Scientist: The target is the flagellar basal body P-ring formation chaperone FlgA from Brevundimonas sp., possibly just one domain of it.

Target sequence: GMSARRALRAGQAISLRDLTTPVVIARNDMVEVLYQDNGIELTITGRAQRQAAVGEVVQVMNLQSNRTIEAVAVAPGRALAGPAALAMRTP

Starting binder: SPAYTLRFKNDNGTTTTIRIDDNATKKDLLNLADLLKEFGVANVTVSPVEDDGTATLTFTNADTGEVQTVRVTVRADQ

Colleague: All structures here, and all verdicts on binding, are computed rather than measured.

Scientist: Is the binder worse after mutating aspartate 28 to glutamine and phenylalanine 39 to alanine?

Colleague: Yes, it is predicted to bind far worse, with no reliable pose. The binder's helix originally sets Phe39 against the target's Ile44, Met61, Asn62, Arg67, Thr68 and Ile69. Alanine probably leaves that patch unfilled, though Gln28 could contribute.

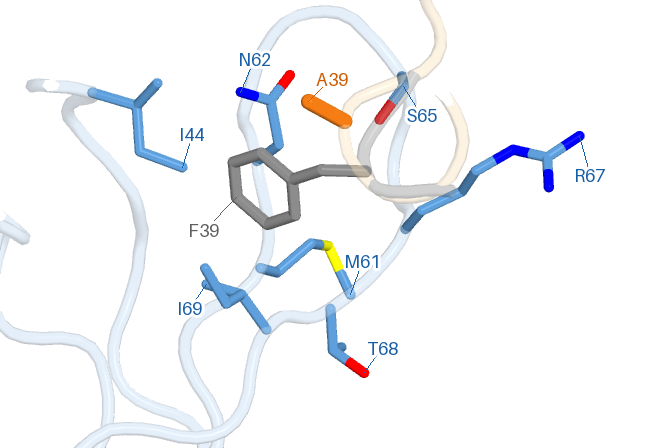
Phenylalanine 39 to alanine near target Ile44, Asn62 and Ile69, with the old side chain gray, the new orange and target residues blue. Each close-up shows one of several predicted models, with close polar atoms joined by dashes; the text counts only contacts that most of the models share.

Scientist: If it carried aspartate 21 to threonine, asparagine 23 to arginine and phenylalanine 39 to alanine, would binding get stronger?

Colleague: No, it is expected to weaken. The binder's Thr21 adds a hydrogen bond to target Gly39, and position 23 still only grazes the target. Ala39 keeps a backbone bond to target Asn62 but loses the ring's packing, the likeliest cost.

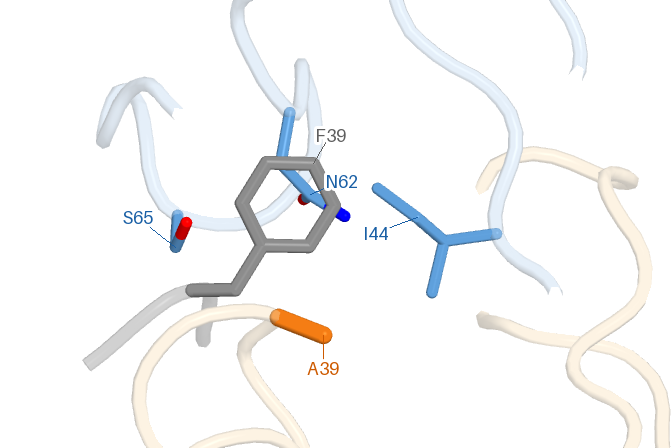
Phenylalanine 39 to alanine near target Ile44, Asn62 and Ser65, with the old binder laid onto the new pose.

Scientist: Do asparagine 10 to glutamine and aspartate 28 to histidine improve recognition of the target?

Colleague: Yes, predicted recognition improves, making this the incumbent. The binder's Asp28 sits near the target's negative Asp37; histidine removes that like-charge pairing while still touching target Asn38. Relieved repulsion is plausible, but Gln10 also begins to brush target Asn62 and Gln64, so the credit is unassigned.

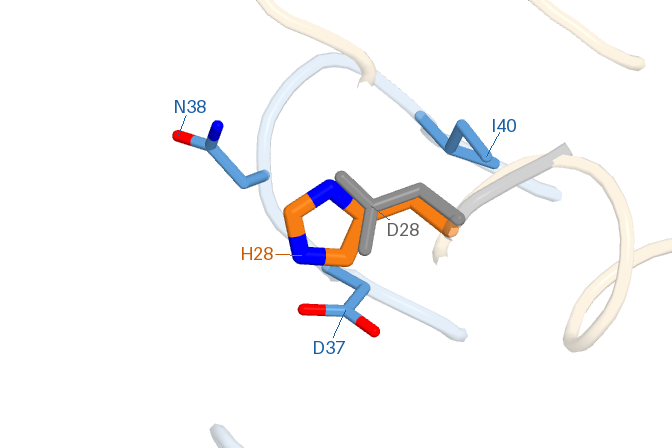
Aspartate 28 to histidine beside target Asp37, Asn38 and Ile40.

Scientist: With leucine 32 to alanine, leucine 35 to phenylalanine and glutamate 38 to arginine, is it stronger or weaker than the incumbent?

Colleague: Stronger, by prediction, and all three carry forward. The binder's Phe35 keeps leucine's contacts with target Tyr35, Leu42 and Ile69 and also reaches Ile44 and Ala81. Ala32 retains target Ile40 but releases Leu42, while Arg38 loses a backbone bond to target Arg67. The larger ring may fill this hydrophobic surface better, though it isn't tested alone.

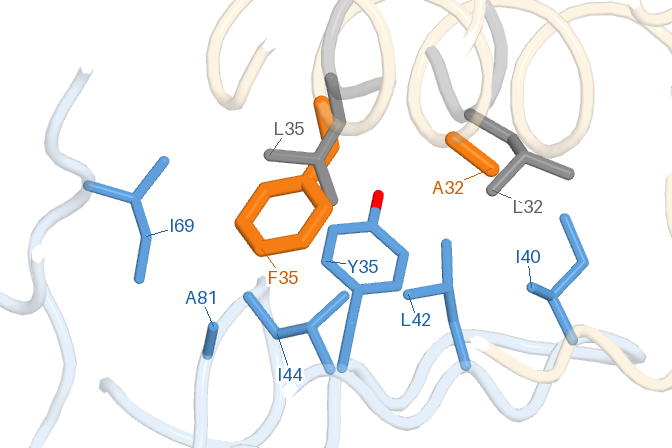
Leucine 35 to phenylalanine and leucine 32 to alanine against target Tyr35, Ile40, Leu42, Ile44, Ile69 and Ala81.

Scientist: Should asparagine 12 to glutamine, threonine 17 to tryptophan and aspartate 63 to lysine be considered a downgrade?

Colleague: Yes, a large predicted downgrade, without a dependable pose. In the incumbent, Asn12 touches target Gln64, Asp63 grazes it, and Thr17 pairs backbones with target Thr43. Tryptophan might disturb that strand pairing, but the cause is unresolved.

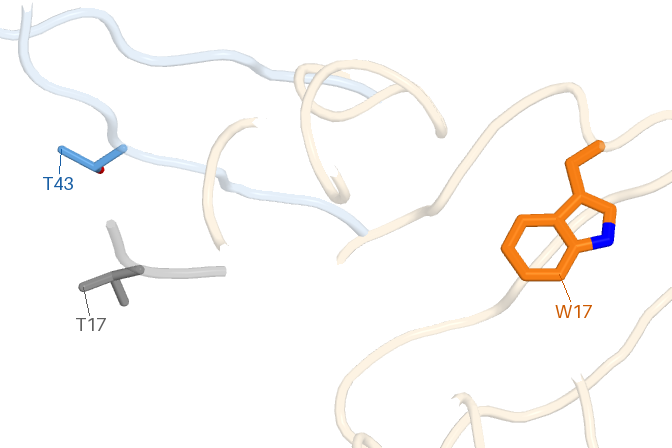
Threonine 17 to tryptophan near target Thr43, with the variant laid onto the earlier design's pose.

Scientist: Does it bind worse after threonine 16 to valine and isoleucine 18 to valine?

Colleague: No, predicted binding is about the same, so the incumbent stays. On the binder's pairing strand, Val16 meets target Ile44 as threonine does, and the shorter Val18 keeps target Leu42 but loses Ile40. Both are branched residues that suit a strand.

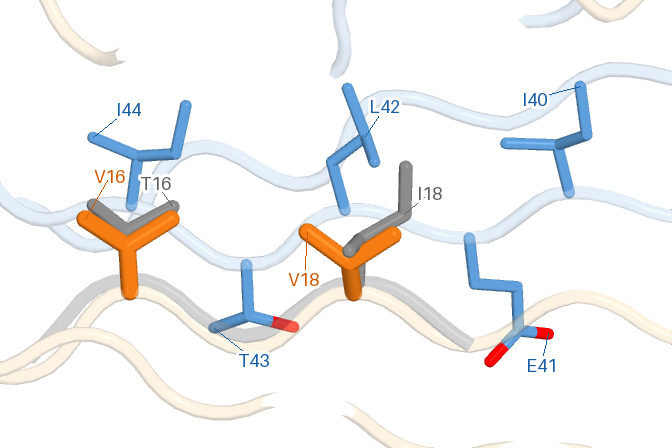
Isoleucine 18 to valine and threonine 16 to valine along target Ile40, Leu42 and Ile44.

Scientist: Would glutamine 10 to arginine and valine 41 to leucine strengthen binding?

Colleague: No, modelled binding holds about level, and neither is kept. The binder's Arg10 hydrogen-bonds to target Asn62 and the Thr45 backbone, while Leu41 turns a glancing contact with target Ile44 into packing. Binder Thr16 loses Ile44, however, perhaps offsetting the gains.

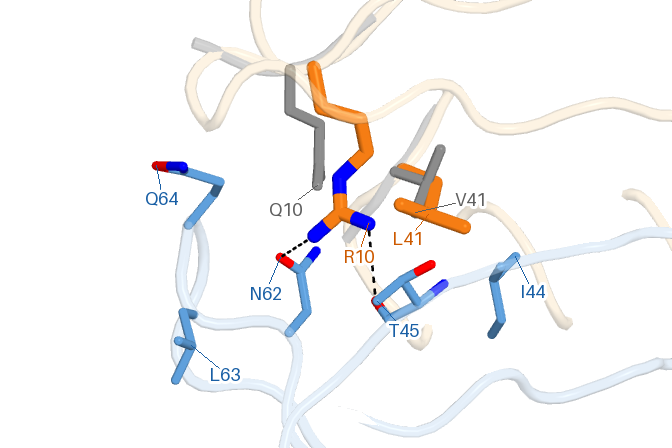
Glutamine 10 to arginine and valine 41 to leucine near target Ile44, Thr45 and Asn62.

Scientist: Do alanine 32 to aspartate and valine 41 to leucine confer better recognition?

Colleague: No, computed recognition worsens sharply, and no convincing pose emerges. Leu41 is tolerated in the previous step, so suspicion falls on the binder's Asp32. It would put a charge where alanine rests against the target's nonpolar Ile40.

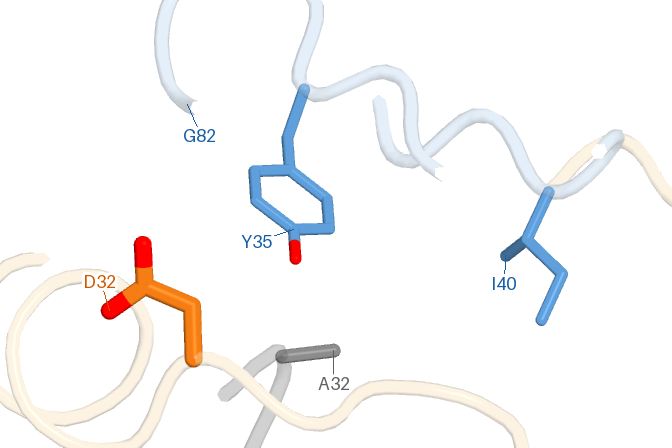
Alanine 32 to aspartate near target Tyr35, Ile40 and Gly82.

Scientist: Is a variant with threonine 17 to glutamine, isoleucine 18 to leucine and phenylalanine 35 to tyrosine stronger or weaker?

Colleague: Much weaker, in the prediction. The binder's Gln17 keeps the backbone bond to target Thr43, Leu18 holds target Leu42 without Ile40, and Tyr35 touches the same residues as phenylalanine. The contacts don't explain the drop, though burying a hydroxyl among hydrophobic side chains could be costly.

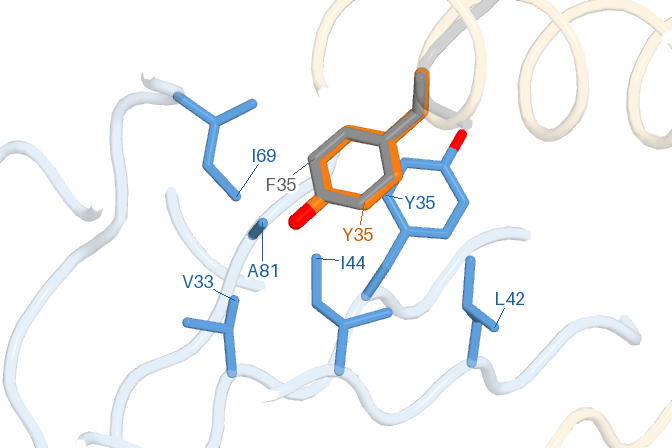
Phenylalanine 35 to tyrosine among target Val33, Tyr35, Leu42, Ile44, Ile69 and Ala81.

Scientist: Do alanine 24 to arginine, alanine 32 to proline and arginine 75 to alanine amount to a downgrade?

Colleague: Yes, a severe one is predicted, with no trustworthy pose. Both binder alanines lie against target Ile40, while Arg75 makes no steady contact. Proline could distort the helix, and arginine could crowd the loop at 24.

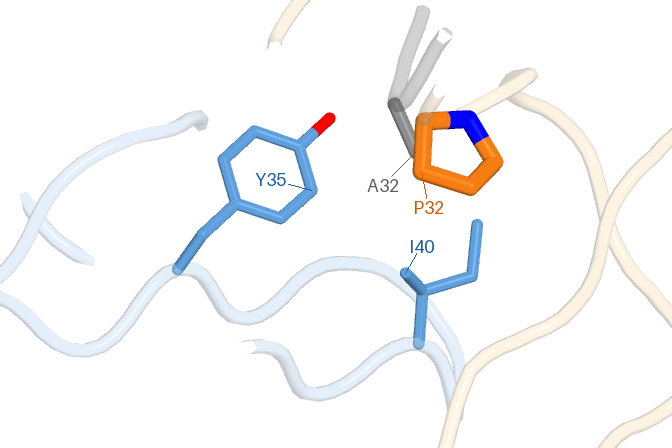
Alanine 32 to proline near target Tyr35 and Ile40.

Scientist: Is it a worse binder after glutamine 10 to arginine and aspartate 11 to glutamate?

Colleague: No, it is expected to bind about equally, leaving the incumbent in place. The binder's Arg10 again bonds to target Thr45 and Asn62, and the longer Glu11 leans on target Gln64, which aspartate only skims. Such polar contacts may merely replace interactions with water.

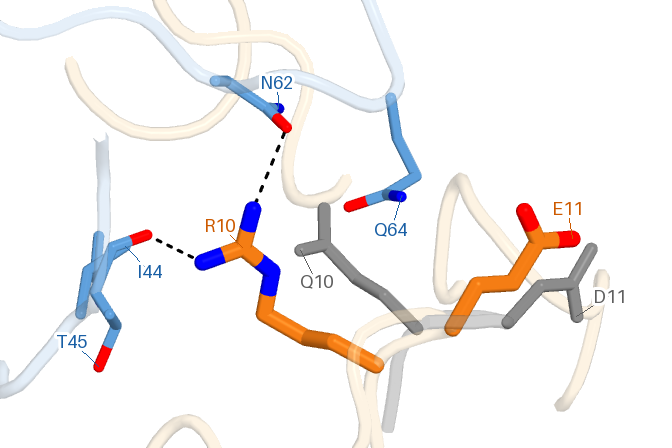
Glutamine 10 to arginine and aspartate 11 to glutamate near target Thr45, Asn62 and Gln64.

Scientist: If it carried isoleucine 18 to methionine, arginine 19 to isoleucine and leucine 36 to valine, would binding strengthen?

Colleague: No, predicted binding stays about the same, so these aren't adopted. The binder's Met18 loses target Ile40, but it and Val36 still cover target Leu42. Ile19 preserves the bond to target Glu41, which runs between backbones and needs no arginine.

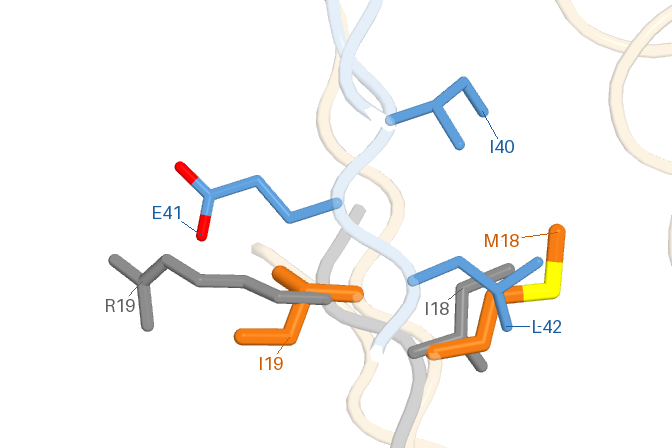
Isoleucine 18 to methionine and arginine 19 to isoleucine beside target Ile40, Glu41 and Leu42.

Scientist: Does recognition improve with lysine 37 to arginine and valine 41 to tyrosine?

Colleague: No, modelled recognition is far worse. The binder's position 37 only brushes target Arg67 either way, and Tyr41 hardly reaches target Ile44. Binder Thr16 loses target Ile44 and Phe39 loses target Val60, so the bulky tyrosine may unsettle neighbouring packing.

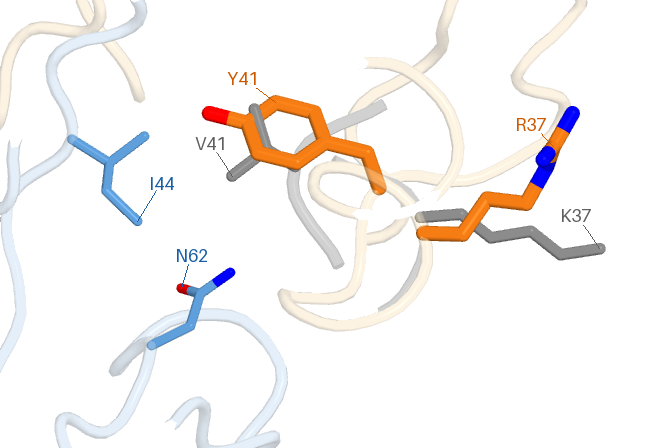
Valine 41 to tyrosine and lysine 37 to arginine, with target Ile44 and Asn62.

Scientist: Is it stronger or weaker with histidine 28 to threonine, glycine 40 to threonine and aspartate 63 to asparagine?

Colleague: Weaker, as computed. The binder's Thr28 gains a bond to the backbone of target Asn38, but Asn23 loses its own. Thr40 swaps glycine's bond to target Asn62 for one to Arg67, and touches target Ile44 while binder Phe35 loses it. Position 63 stays marginal. Replacing a flexible glycine just after the helix may shift the fit.

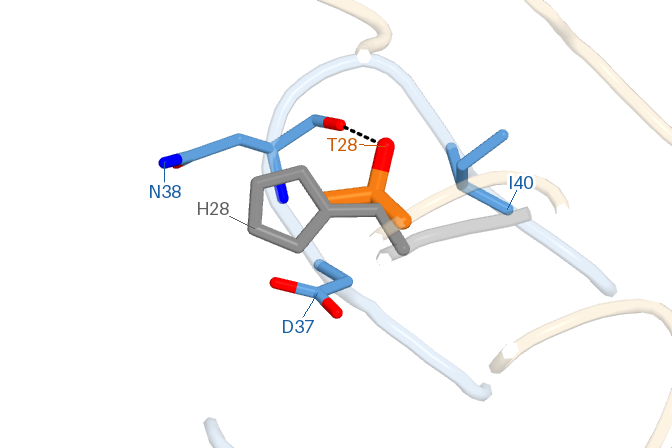
Histidine 28 to threonine beside target Asp37, Asn38 and Ile40.

Scientist: Should we count phenylalanine 39 to arginine and valine 41 to alanine as a downgrade?

Colleague: Yes, the predicted loss is large. The binder's Arg39 touches target Ile69 and bonds to the Thr68 backbone, but gives up Ile44, Val60, Met61 and Asn62. Binder Ala41 has no steady contact. A flexible, charged chain seems a poor substitute for the ring.

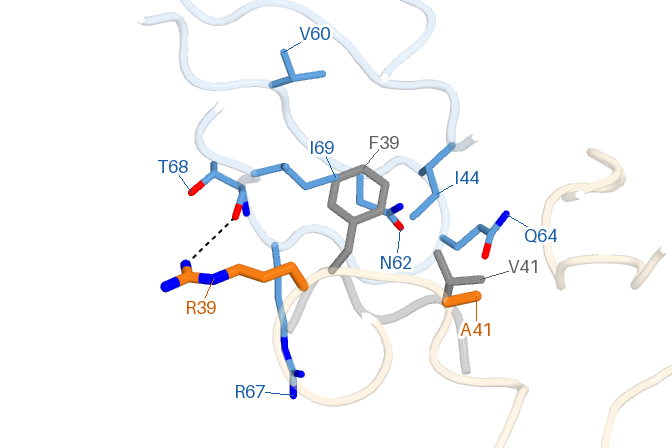
Phenylalanine 39 to arginine and valine 41 to alanine near target Ile44, Val60, Asn62, Thr68 and Ile69.

Scientist: Is binding worse after aspartate 21 to glutamine, asparagine 31 to isoleucine and phenylalanine 39 to isoleucine?

Colleague: Yes, far worse by prediction, with no credible pose. In the incumbent, Asp21 pairs backbones with target Gly39, and Asn31 skims target Tyr35 and Asp37. Isoleucine at 39 is nonpolar but lacks the broad ring, so shape may matter too.

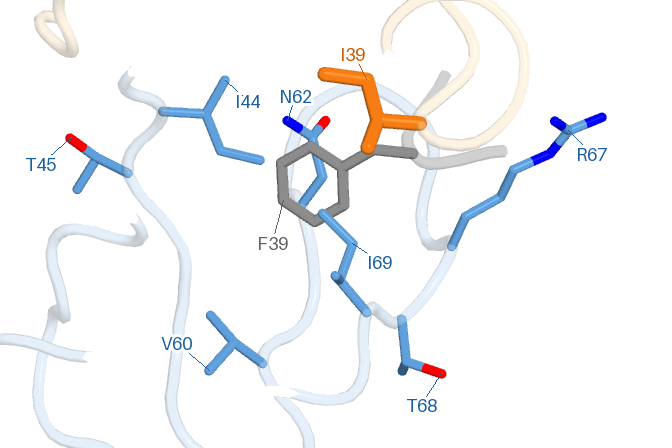
Phenylalanine 39 to isoleucine near target Ile44, Val60, Asn62 and Ile69.

Scientist: Which design is best overall?

Colleague: The one from step four, carrying Gln10, His28, Ala32, Phe35 and Arg38. It is predicted to bind better than the start, with a confidently modelled interface.

Final binder: SPAYTLRFKQDNGTTTTIRIDDNATKKHLLNAADFLKRFGVANVTVSPVEDDGTATLTFTNADTGEVQTVRVTVRADQ

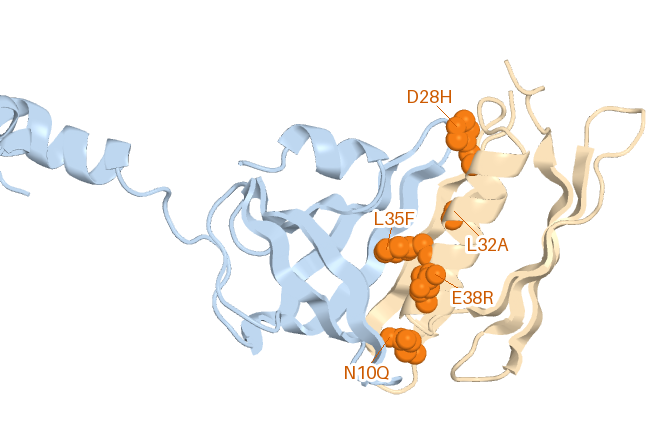
The final complex, with the target pale blue, the binder pale orange and side chains that differ from the start as orange spheres.

Scientist: What does this target want from a binder?

Colleague: The predictions favor a strand whose positions 17 and 19, with loop position 21, pair backbones with target Thr43, Glu41 and Gly39. Beside it, they favor a helix presenting Phe35 and Phe39 to the hydrophobic surface around target Leu42, Ile44 and Ile69. Every variant replacing either phenylalanine fares worse, though always alongside other mutations.

Binder positions 18 and 36 accept several nonpolar side chains against target Leu42. Alanines at 24 and 32 suit target Ile40, histidine at 28 suits the vicinity of target Asp37, and glycine is favored at 40. The predictions argue against acid at 28 or 32, proline at 32, and possibly bulky aromatics at 17 or 41. Extra polar contacts from positions 10 and 11 bring no clear predicted gain.